# An antibody Fv against a sporulation protein, one step at a time

What does a protein surface ask of the antibody that sits on it? Our target is a YabP/YqfC family sporulation protein from Hominifimenecus microfluidus, and the sequence used here may be only one of its domains.

Target sequence: MERNMQEWRCREELLLMEAPVVTLTGQYQMRIENYRFLRSLRENEIQVQGKRCRLTIAGECLMVNYYTGEAMKISGRICSLHYQEV

The binder is an Fv, a heavy variable domain (H:) paired with a light one (L:).

Starting design: VH: QVQLVQSGGEVKKPGASVKVSCKASGYTFTDSQLSWVRQAPGQGLEWMGWIFPNSGFTNYEQKFQGRVTMTTDTSTGTAYMELRSLTSDDTAVYYCARMDLPDEEGEGPRALDVWGQGTTVTVSS VL: DIQLTQSPDSLAVSLGERATINCKSSQSLSHSSDGKNFLAWYQQKPGQPPKLLIYWASTRASGVPDRFSGSGSGTDFTLTISSLQAEDVAVYYCQQSGSDLWTFGGGTKVDIK

Here is the predicted structure of the unmutated complex.
Amino acid sequence: MERNMQEWRCREELLLMEAPVVTLTGQYQMRIENYRFLRSLRENEIQVQGKRCRLTIAGECLMVNYYTGEAMKISGRICSLHYQEV
Amino acid sequence: QVQLVQSGGEVKKPGASVKVSCKASGYTFTDSQLSWVRQAPGQGLEWMGWIFPNSGFTNYEQKFQGRVTMTTDTSTGTAYMELRSLTSDDTAVYYCARMDLPDEEGEGPRALDVWGQGTTVTVSS
Amino acid sequence: DIQLTQSPDSLAVSLGERATINCKSSQSLSHSSDGKNFLAWYQQKPGQPPKLLIYWASTRASGVPDRFSGSGSGTDFTLTISSLQAEDVAVYYCQQSGSDLWTFGGGTKVDIK
């Protein structure tokens, strides 16, 4: 029982450490951390690759304001965020 | 302190390729987008595209798609621009230029704050 | 694609007088996220690379003299040199980054009258 609880905590911690962190400021600005790379960039759709997921950001007049090794800022009119595992 | 130093000028024949290098120093190379901009003699500035060095993601101006390849070597902090199938219309000075880093509040200027010295490419038969 | 049209193509201004350069964009450069206008101004002297003067339409880059100022929003932008100096003889370019396909204006040559 205790060993099972520790295994769940370790697994959850690993998944959280690998997950992208997304911060929205209203519907106009999105900051993403803990990604692997920018996959595609279009005015209406941006895809970001995580270790175990793909994020699809849909909207209008989207642009990547900056994209460093640590953080990415997407701006525009953000309509949806789709999280696809694997 | 922050510098972009480009490779020397080149003379090429029509149909050849040219590869210009741009060595960055004084900042974290993978934190900044790099653009390539050219200027034909007596003409204005022409944006060719940019690259994010952290992943190699590129975005090219339509005119150059299919002829240009931009790459980086993060171990040396060097960016490269290769232009293929040269014609005399490609005679120009080629610049690399860095996008401003975001400020402490996370605001990116999206402007070119540091420029290389330029590399003259002459295409003649 | 967003086109930038500069005017005039050239101008001559007496030392100490005001120079005014216009840049018109085919699309609004005001980004809905924060209202910033992604328009920059560059100075290029003969034989030199361009130098950033202004970003976000009106923010002066570090080390740029106070006589350079930018204004405008949306589609209409202006670079003003309030008191022209001899070292300001150059070609001036506007540049937009309101999308991920960037463009430059055609340039404006500024000379001393």
């Amino acid at each position: 029982m205790e060993r099972n609880m520790q295994e769940w905590r370790c697994r959850e911690e690993l998944l959280l450490m690998e997950a992208p962190v997304v911060t929205l400021t209203g519907q106009y600005q999105m900051r993403i951390e803990n990604y692997r790379f920018l996959r595609s960039l279009r005015e209406n759709e941006i895809q970001v690759q995580g270790k175990r997921c793909r994020l699809t950001i849909a909207g209008e007049c989207l642009m990547v304001n900056y994209y460093t090794g640590e953080a990415m800022k997407i701006s525009g009119r953000i309509c949806s965020l789709h999280y696809q595992e694997v | 302190q922050v510098q972009l130093v480009q490779s020397g000028g080149e003379v090429k024949k029509p149909g050849a390729s040219v590869k210009v290098s741009c060595k960055a120093s004084g900042y974290t190379f993978t934190d900044s987008q790099l653009s390539w901009v050219r200027q034909a003699p007596g003409q204005g500035l022409e944006w060719m595209g940019w690259i994010f060095p952290n992943s190699g993601f590129t975005n090219y101006e339509q005119k150059f798609q299919g002829r240009v390849t931009m790459t980086t070597d993060t171990s040396t902090g060097t960016a490269y621009m290769e232009l293929r199938s040269l014609t005399s219309d490609d005679t120009a000075v080629y610049y690399c230029a860095r996008m401003d880093l975001p400020d402490e509040e996370g605001e990116g200027p999206r402007a070119l704050d540091v420029w290389g010295q330029g590399t003259t490419v002459t295409v003649s038969s | 694609d967003i086109q930038l049209t500069q005017s005039p193509d050239s101008l001559a201004v007496s030392l100490g007088e005001r120079a005014t350069i216009n840049c018109k964009s085919s699309q609004s450069l005001s980004h809905s996220s924060d209202g910033k206008n992604f328009l920059a101004w560059y100075q290029q002297k003969p034989g030199q690379p361009p130098k950033l003067l202004i970003y976000w339409a009106s923010t002066r880059a570090s080390g740029v003299p106070d006589r350079f100022s930018g204004s405008g929003s949306g589609t209409d932008f202006t670079l003003t040199i309030s008191s022209l100096q001899a070292e300001d003889v150059a070609v001036y370019y506007c540049q937009q980054s309101g999308s991920d396909l960037w463009t430059f204006g055609g340039g404006t040559k500024v000379d001393i009258k």

Residues are numbered sequentially along each chain. Everything that follows is computed, not measured: a model predicts the structures and ranks the designs, and no assay has tested them.

How does the starting design sit? CDR-H2 lies over two stretches of target strand. H:Phe52 packs on target Leu38, Val64 and Tyr67, while H:Phe57 covers target Leu38 through Leu41. CDR-H3 reaches target Lys73 with a salt bridge from H:Glu107, and H:Arg110 packs on target Met63 and Asn65. The light chain closes the other side, with L:His31 near target Cys61, Met63 and Ser75, and L:Asp100 against target Leu41 and Met63. This is the first parent. Each step mutates the current parent and is compared with it.

## 1. H:D31T

What happens if the aspartate in CDR-H1 becomes threonine, through H:D31T? The mutation is predicted to diminish binding, and the parent stays. H:Asp31 packs on target Thr68, whereas H:Thr31 only grazes it. Elsewhere, the backbone hydrogen bond from H:Gly106 to target Lys73 disappears. Threonine is uncharged, so the loss of aspartate's negative charge may be part of the reason.

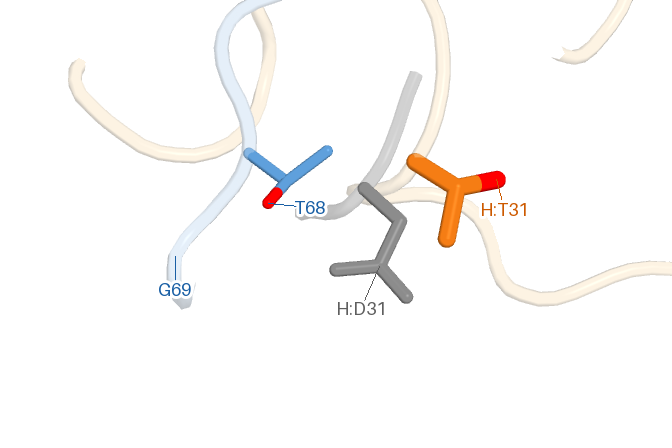
Close-up of H:D31T with target Thr68 and Gly69; the old side chain is gray, the new one orange and the target's residues blue. Each close-up shows one of several predicted models, with close polar atoms joined by dashes; the discussion ignores those that don't recur across predictions.

## 2. H:S55I with L:S33N

Can CDR-H2 take an isoleucine and CDR-L1 an asparagine, as H:S55I and L:S33N together? The pair brings a large predicted loss, so the parent is unchanged. In the parent, H:Ser55 packs on target Phe37 and hydrogen-bonds to target Tyr67, while L:Ser33 packs on target Tyr28 and Gln29. The model finds no reliable placement for the double mutant, so there are no new contacts to read. Isoleucine's side chain cannot hydrogen-bond, which may hurt beside Tyr67, but the two mutations are not separated.

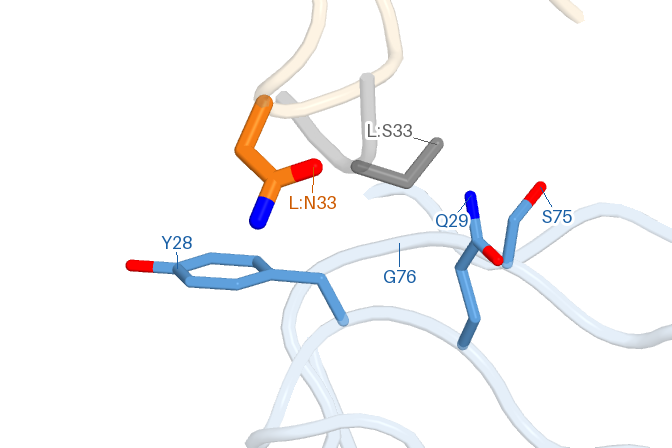
Close-up of L:S33N, with the variant laid onto the earlier design's pose, beside target Tyr28, Gln29, Ser75 and Gly76.

## 3. H:G108A with H:R110H

What if CDR-H3 changes at two nearby positions, with H:G108A and H:R110H? Together they give a predicted loss, and the parent holds its place. H:Gly108 offers a backbone hydrogen bond to target Asn65. H:Arg110 packs on target Met63 and Asn65, and its side chain hydrogen-bonds to the backbone of target Val64. The variant's pose is too uncertain to show what replaces these contacts. Histidine is shorter than arginine and less reliably charged, a plausible handicap, though the alanine could share the blame.

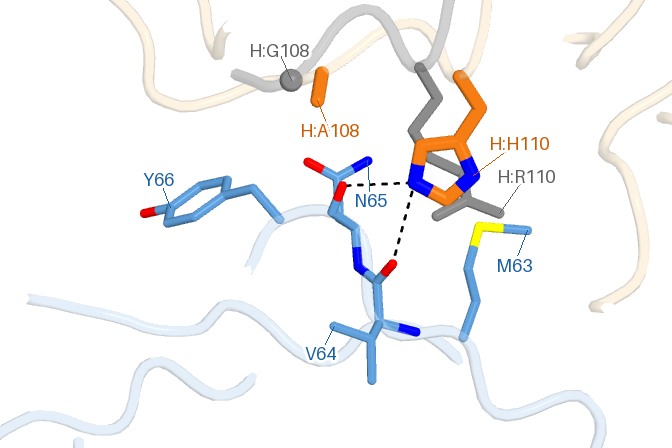
Close-up of H:R110H and H:G108A with target Met63, Val64, Asn65 and Tyr66.

## 4. H:S32A with L:H31D

Now one mutation in each chain: how do H:S32A and L:H31D fare together? Binding is predicted to diminish, so neither is kept. H:Ser32 has no steady contact with the target. L:His31 has more to lose, since its side chain hydrogen-bonds to the backbone of target Cys61 and packs on target Met63 and Ser75. Aspartate is smaller and negatively charged, which may suit that spot poorly. Still, the mutations arrive together, and the model gives no dependable pose for the result.

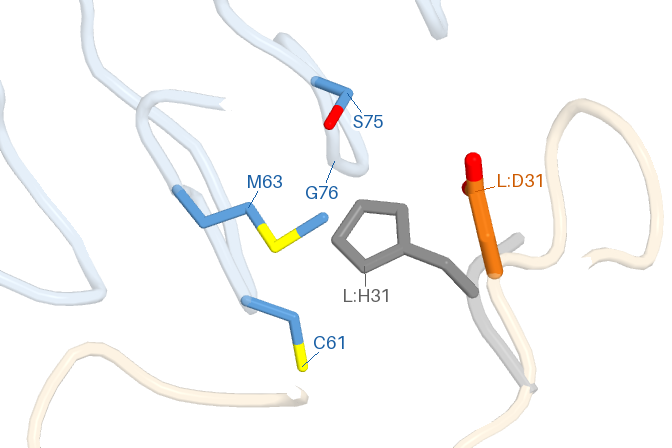
Close-up of L:H31D, with the variant laid onto the earlier design's pose, beside target Cys61, Met63, Ser75 and Gly76.

## 5. L:D100T

Does CDR-L3 need its aspartate, or will threonine do, as in L:D100T? The answer is a large predicted loss, and this time a single mutation accounts for it. The parent is retained. L:Asp100 packs on target Leu41 and Met63 and hydrogen-bonds through its side chain to the backbone of target Val64. Threonine can hydrogen-bond too, so polarity alone does not explain the drop; the missing negative charge may matter. With no trustworthy pose for the variant, that stays an inference.

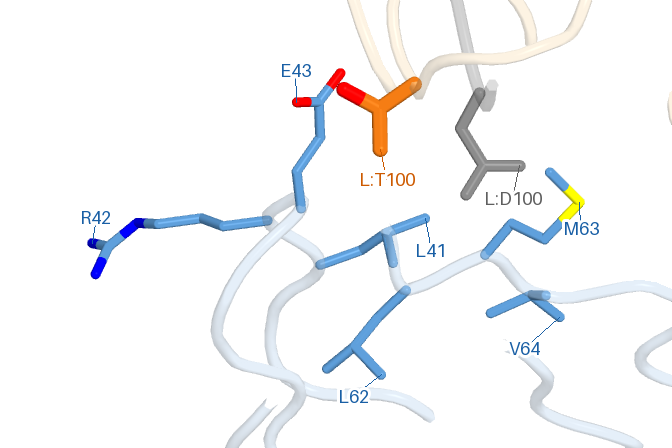
Close-up of L:D100T with target Leu41, Arg42, Glu43, Leu62, Met63 and Val64.

## 6. H:F57L with H:E107A

What follows if CDR-H2 trades phenylalanine for leucine and CDR-H3 trades glutamate for alanine, as H:F57L and H:E107A? The double mutant is predicted to lose binding, and the parent remains. Its whole pose changes. H:Phe57 packs on target Leu38, Arg39, Ser40 and Leu41, whereas H:Leu57 packs on target Leu41, Val64 and Tyr67. H:Glu107 makes a salt bridge with target Lys73, whereas H:Ala107 packs on target Arg39. Alanine has no charge to offer Lys73, a likely cost, but this step cannot divide the loss between the two.

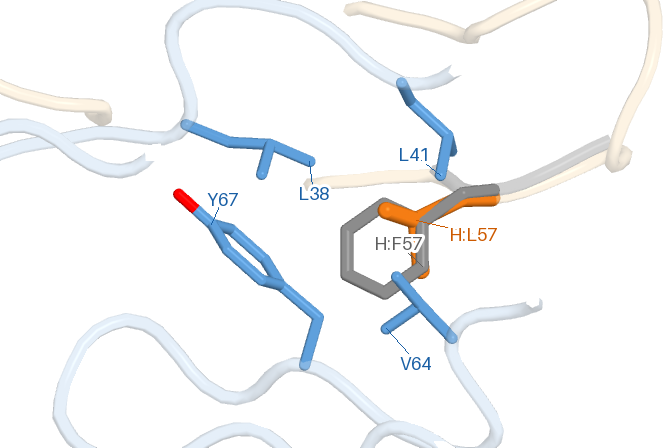
Close-up of H:F57L, with the old binder laid onto the new pose, beside target Leu38, Leu41, Val64 and Tyr67.

## 7. H:S55D with L:G98I

How about an aspartate in CDR-H2 and an isoleucine in CDR-L3, through H:S55D and L:G98I? Here the model predicts a gain, and the double mutant becomes the new parent. H:Asp55 still packs on target Phe37 and hydrogen-bonds to target Tyr67. It now also packs on Tyr67 and hydrogen-bonds through its side chain to the backbone of target Leu38. L:Ile98 merely brushes target Met63, as the glycine did. There is a price: L:Asp100 gives up its packing on Met63 and its hydrogen bond to Val64. Aspartate's longer, charged side chain may help, but the pair shares the credit for now.

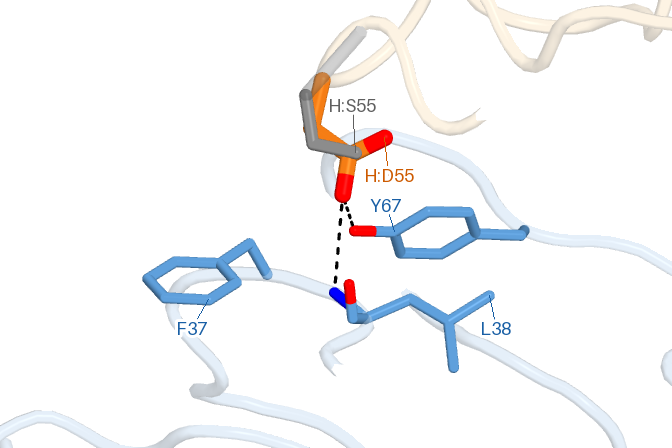
Close-up of H:S55D with target Phe37, Leu38 and Tyr67.

## 8. H:D55S

What does the new parent do if that aspartate alone goes back to serine, through H:D55S? It is predicted to bind less well, so the aspartate stays. H:Ser55 keeps its hydrogen bond to target Tyr67 and its packing there, but loses target Phe37 and the backbone of Leu38. In this setting, then, the aspartate is worth having, perhaps because its longer side chain reaches more of the target. What L:Ile98 contributes is still unknown.

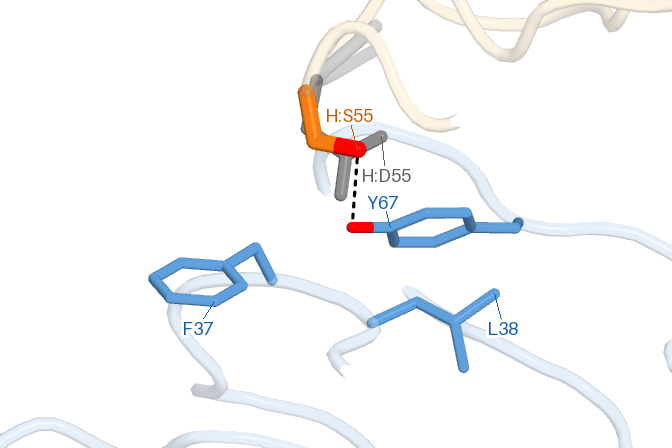
Close-up of H:D55S with target Phe37, Leu38 and Tyr67.

## 9. H:G106K with H:R110Q

Can CDR-H3 accept a lysine at one position and a glutamine at another, as H:G106K and H:R110Q? A large predicted loss follows, and the parent is kept. H:Gly106 makes a backbone hydrogen bond to target Lys73, while H:Arg110 packs on target Met63 and hydrogen-bonds to the backbone of Val64. A lysine placed near Lys73 sets like charges close together, and glutamine lacks arginine's charge. Either could hurt, and no clear pose emerges to choose between them.

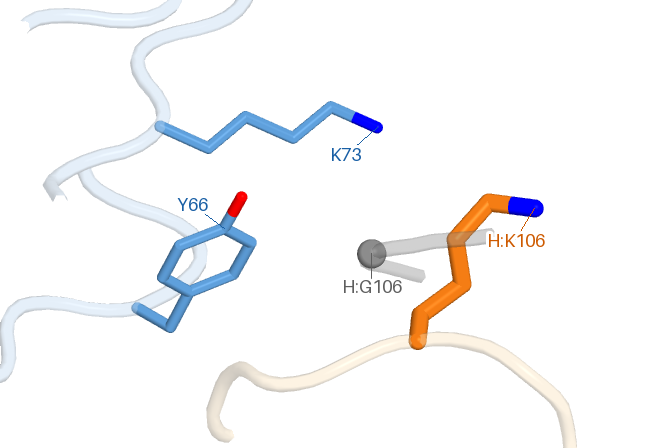
Close-up of H:G106K, with the variant laid onto the earlier design's pose, beside target Tyr66 and Lys73.

## 10. L:S32L

What if a small polar residue in CDR-L1 becomes a larger greasy one, through L:S32L? The mutation is predicted to boost binding, and it joins the parent. L:Ser32 touches target Tyr28, Cys61, Gly76 and Arg77 only lightly. L:Leu32 packs firmly on all four. Because this is a single mutation, the gain belongs to it, and the likely reason is simple: a bigger nonpolar side chain covers more of the same surface.

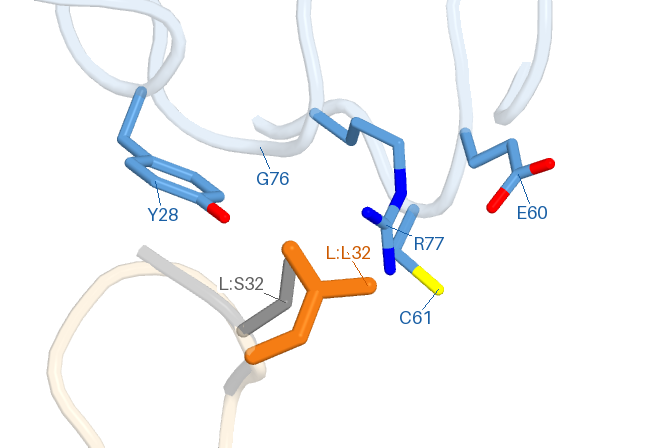
Close-up of L:S32L with target Tyr28, Glu60, Cys61, Gly76 and Arg77.

## 11. H:F52Y

Phenylalanine and tyrosine differ by one hydroxyl group; does H:F52Y in CDR-H2 matter? It does, with a large predicted loss, and the parent keeps its phenylalanine. H:Phe52 packs on target Leu38, Val64 and Tyr67. The aromatic ring survives the mutation, so the added polar group is the natural suspect in a largely nonpolar spot. The tyrosine variant has no settled pose to confirm it.

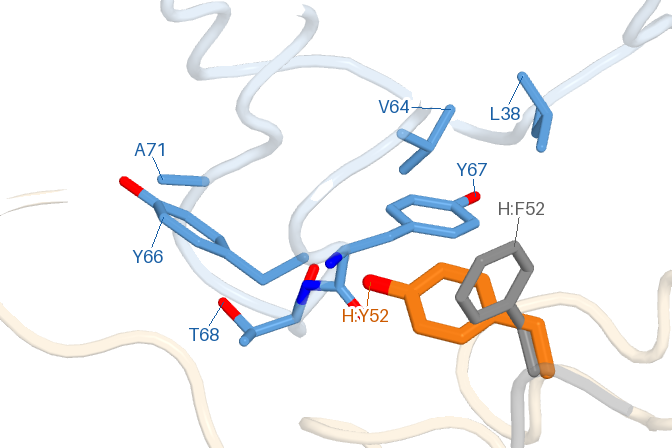
Close-up of H:F52Y, with the variant laid onto the earlier design's pose, beside target Leu38, Val64, Tyr66, Tyr67, Thr68 and Ala71.

## 12. H:R110W

Would a large aromatic residue serve in CDR-H3 where arginine sits, through H:R110W? The model predicts a large loss, and the parent is unchanged. H:Arg110 packs on target Met63 and hydrogen-bonds through its side chain to the backbone of target Val64. Tryptophan has bulk but no positive charge, which may be what the site misses. This is the first time position 110 is mutated alone, so the loss is its own, even though the new pose is unclear.

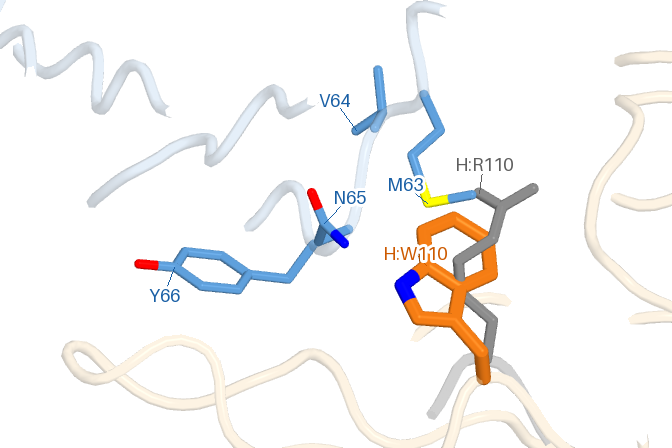
Close-up of H:R110W, with the variant laid onto the earlier design's pose, beside target Met63, Val64, Asn65 and Tyr66.

## 13. H:D55N with H:R110W

What if the same tryptophan comes with an asparagine in CDR-H2, as H:D55N and H:R110W? Again there is a large predicted loss, and the parent stands. H:Asp55 packs on target Phe37 and Tyr67 and hydrogen-bonds to Tyr67 and to the backbone of Leu38. Asparagine is similar in size but uncharged. Since H:R110W is already predicted to be very costly alone, this step says little about asparagine, and no firm pose helps out.

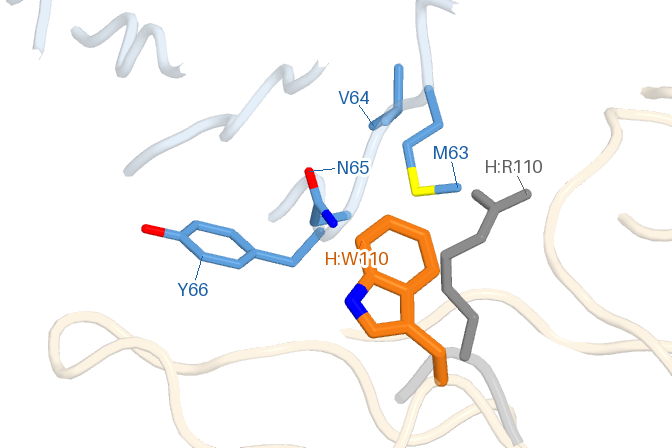
Close-up of H:R110W, with the variant laid onto the earlier design's pose, beside target Met63, Val64, Asn65 and Tyr66.

## 14. H:D31N with H:R110L

Could asparagine in CDR-H1 and leucine in CDR-H3 work together, as H:D31N and H:R110L? They are predicted to diminish binding by a large margin, so the parent carries on. H:Asp31 packs on target Thr68, and H:Arg110 holds its place by Met63 and Val64. Both mutations remove a charge, and leucine cannot hydrogen-bond through its side chain. That fits the loss at position 110, but the share due to asparagine is hidden, as is the variant's pose.

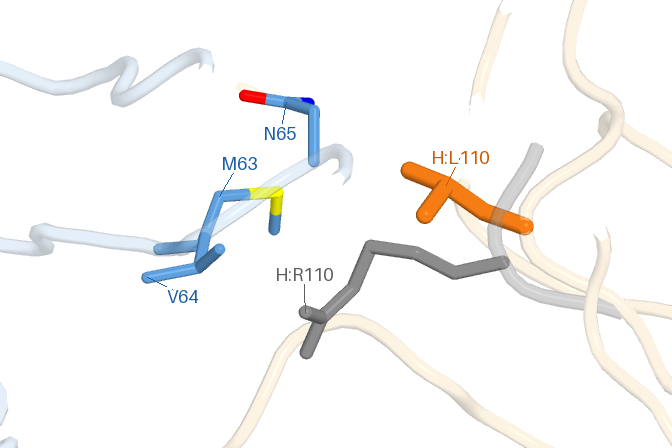
Close-up of H:R110L, with the variant laid onto the earlier design's pose, beside target Met63, Val64 and Asn65.

## 15. H:E105Y with L:H31Y

What do two new tyrosines do, one in each chain, through H:E105Y and L:H31Y? The predicted loss is large, and the parent does not change. H:Glu105 only skims target Lys73. L:His31 is better engaged, hydrogen-bonded to the backbone of target Cys61 and packed on Met63 and Ser75. Tyrosine is bulkier than histidine and may not fit there. The model cannot place the variant with confidence, and the two mutations are not tested apart.

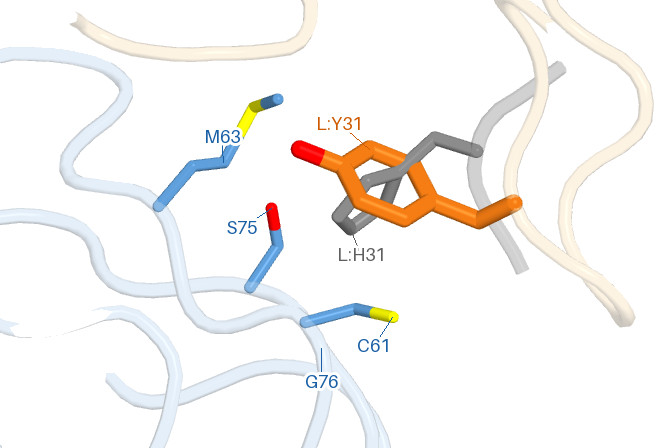
Close-up of L:H31Y, with the variant laid onto the earlier design's pose, beside target Cys61, Met63, Ser75 and Gly76.

## 16. H:D55S with H:F57L

Two mutations seen before, now combined in CDR-H2: what do H:D55S and H:F57L do as a pair? They bring a predicted gain, and the double mutant becomes the parent. H:Ser55 keeps its packing on target Phe37 and Tyr67 but loses the aspartate's hydrogen bonds. H:Leu57 keeps target Leu38 and Ser40 but drops Leu41. Other contacts appear: H:Asp31 hydrogen-bonds to the backbone of target Gly69, H:Pro102 packs on Thr68, and the H:Gly108 backbone hydrogen-bonds to Asn65. H:Asn54 loses its contacts with Thr68 and Gly69. Perhaps the smaller leucine lets the loops settle differently, but the contacts do not prove it.

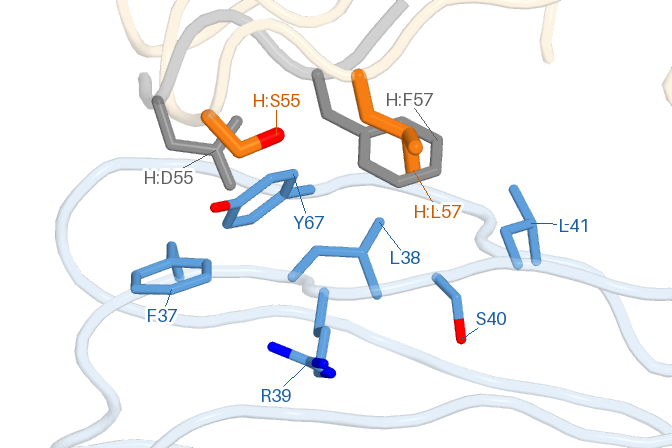
Close-up of H:F57L and H:D55S with target Phe37, Leu38, Arg39, Ser40, Leu41 and Tyr67.

## What this target wants from a binder

The last parent is the best design overall, with a large predicted gain over the start. It differs by H:F57L, L:S32L and L:G98I; H:55 is serine again.

Final design: VH: QVQLVQSGGEVKKPGASVKVSCKASGYTFTDSQLSWVRQAPGQGLEWMGWIFPNSGLTNYEQKFQGRVTMTTDTSTGTAYMELRSLTSDDTAVYYCARMDLPDEEGEGPRALDVWGQGTTVTVSS VL: DIQLTQSPDSLAVSLGERATINCKSSQSLSHLSDGKNFLAWYQQKPGQPPKLLIYWASTRASGVPDRFSGSGSGTDFTLTISSLQAEDVAVYYCQQSISDLWTFGGGTKVDIK

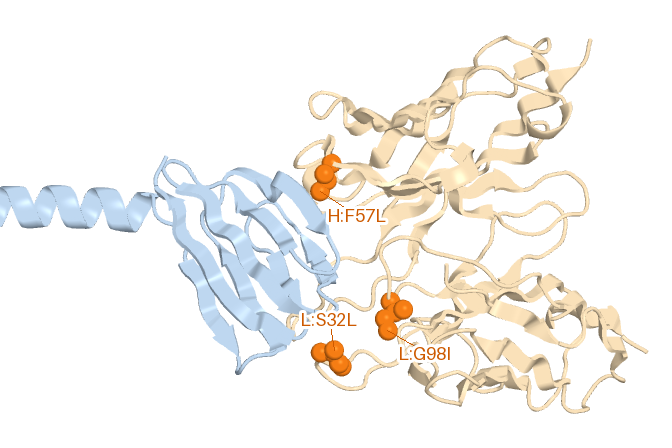
The whole final complex, with the target in pale blue, the binder in pale orange and the side chains that differ from the start as orange spheres.

So what do the predictions favor? In CDR-H3, they favor arginine at H:110, beside target Met63 and Val64. Histidine, glutamine, tryptophan and leucine all lose there, although only tryptophan is tested alone. None combines arginine's length with its lasting positive charge. Nearby, a glutamate at H:107 suits the positive Lys73, while adding a lysine at H:106 looks unwise; both lessons come from paired mutations.

In CDR-H2, a purely nonpolar aromatic side chain at H:52 suits target Leu38 and Tyr67, and tyrosine is best avoided. Positions H:55 and H:57 should be chosen together: aspartate beats serine beside Phe57, yet serine with Leu57 beats aspartate with Phe57. In CDR-H1, aspartate at H:31 is favored over threonine near Thr68, while asparagine is unresolved.

On the light chain, the clearest lesson is a large nonpolar side chain at L:32, over target Tyr28, Cys61, Gly76 and Arg77. Aspartate at L:100 is strongly preferred to threonine in the starting design, though its contacts later thin to Leu41. Histidine at L:31 looks worth keeping, since aspartate and tyrosine both fail there, each in company. Isoleucine at L:98 is carried along without ever being tested alone.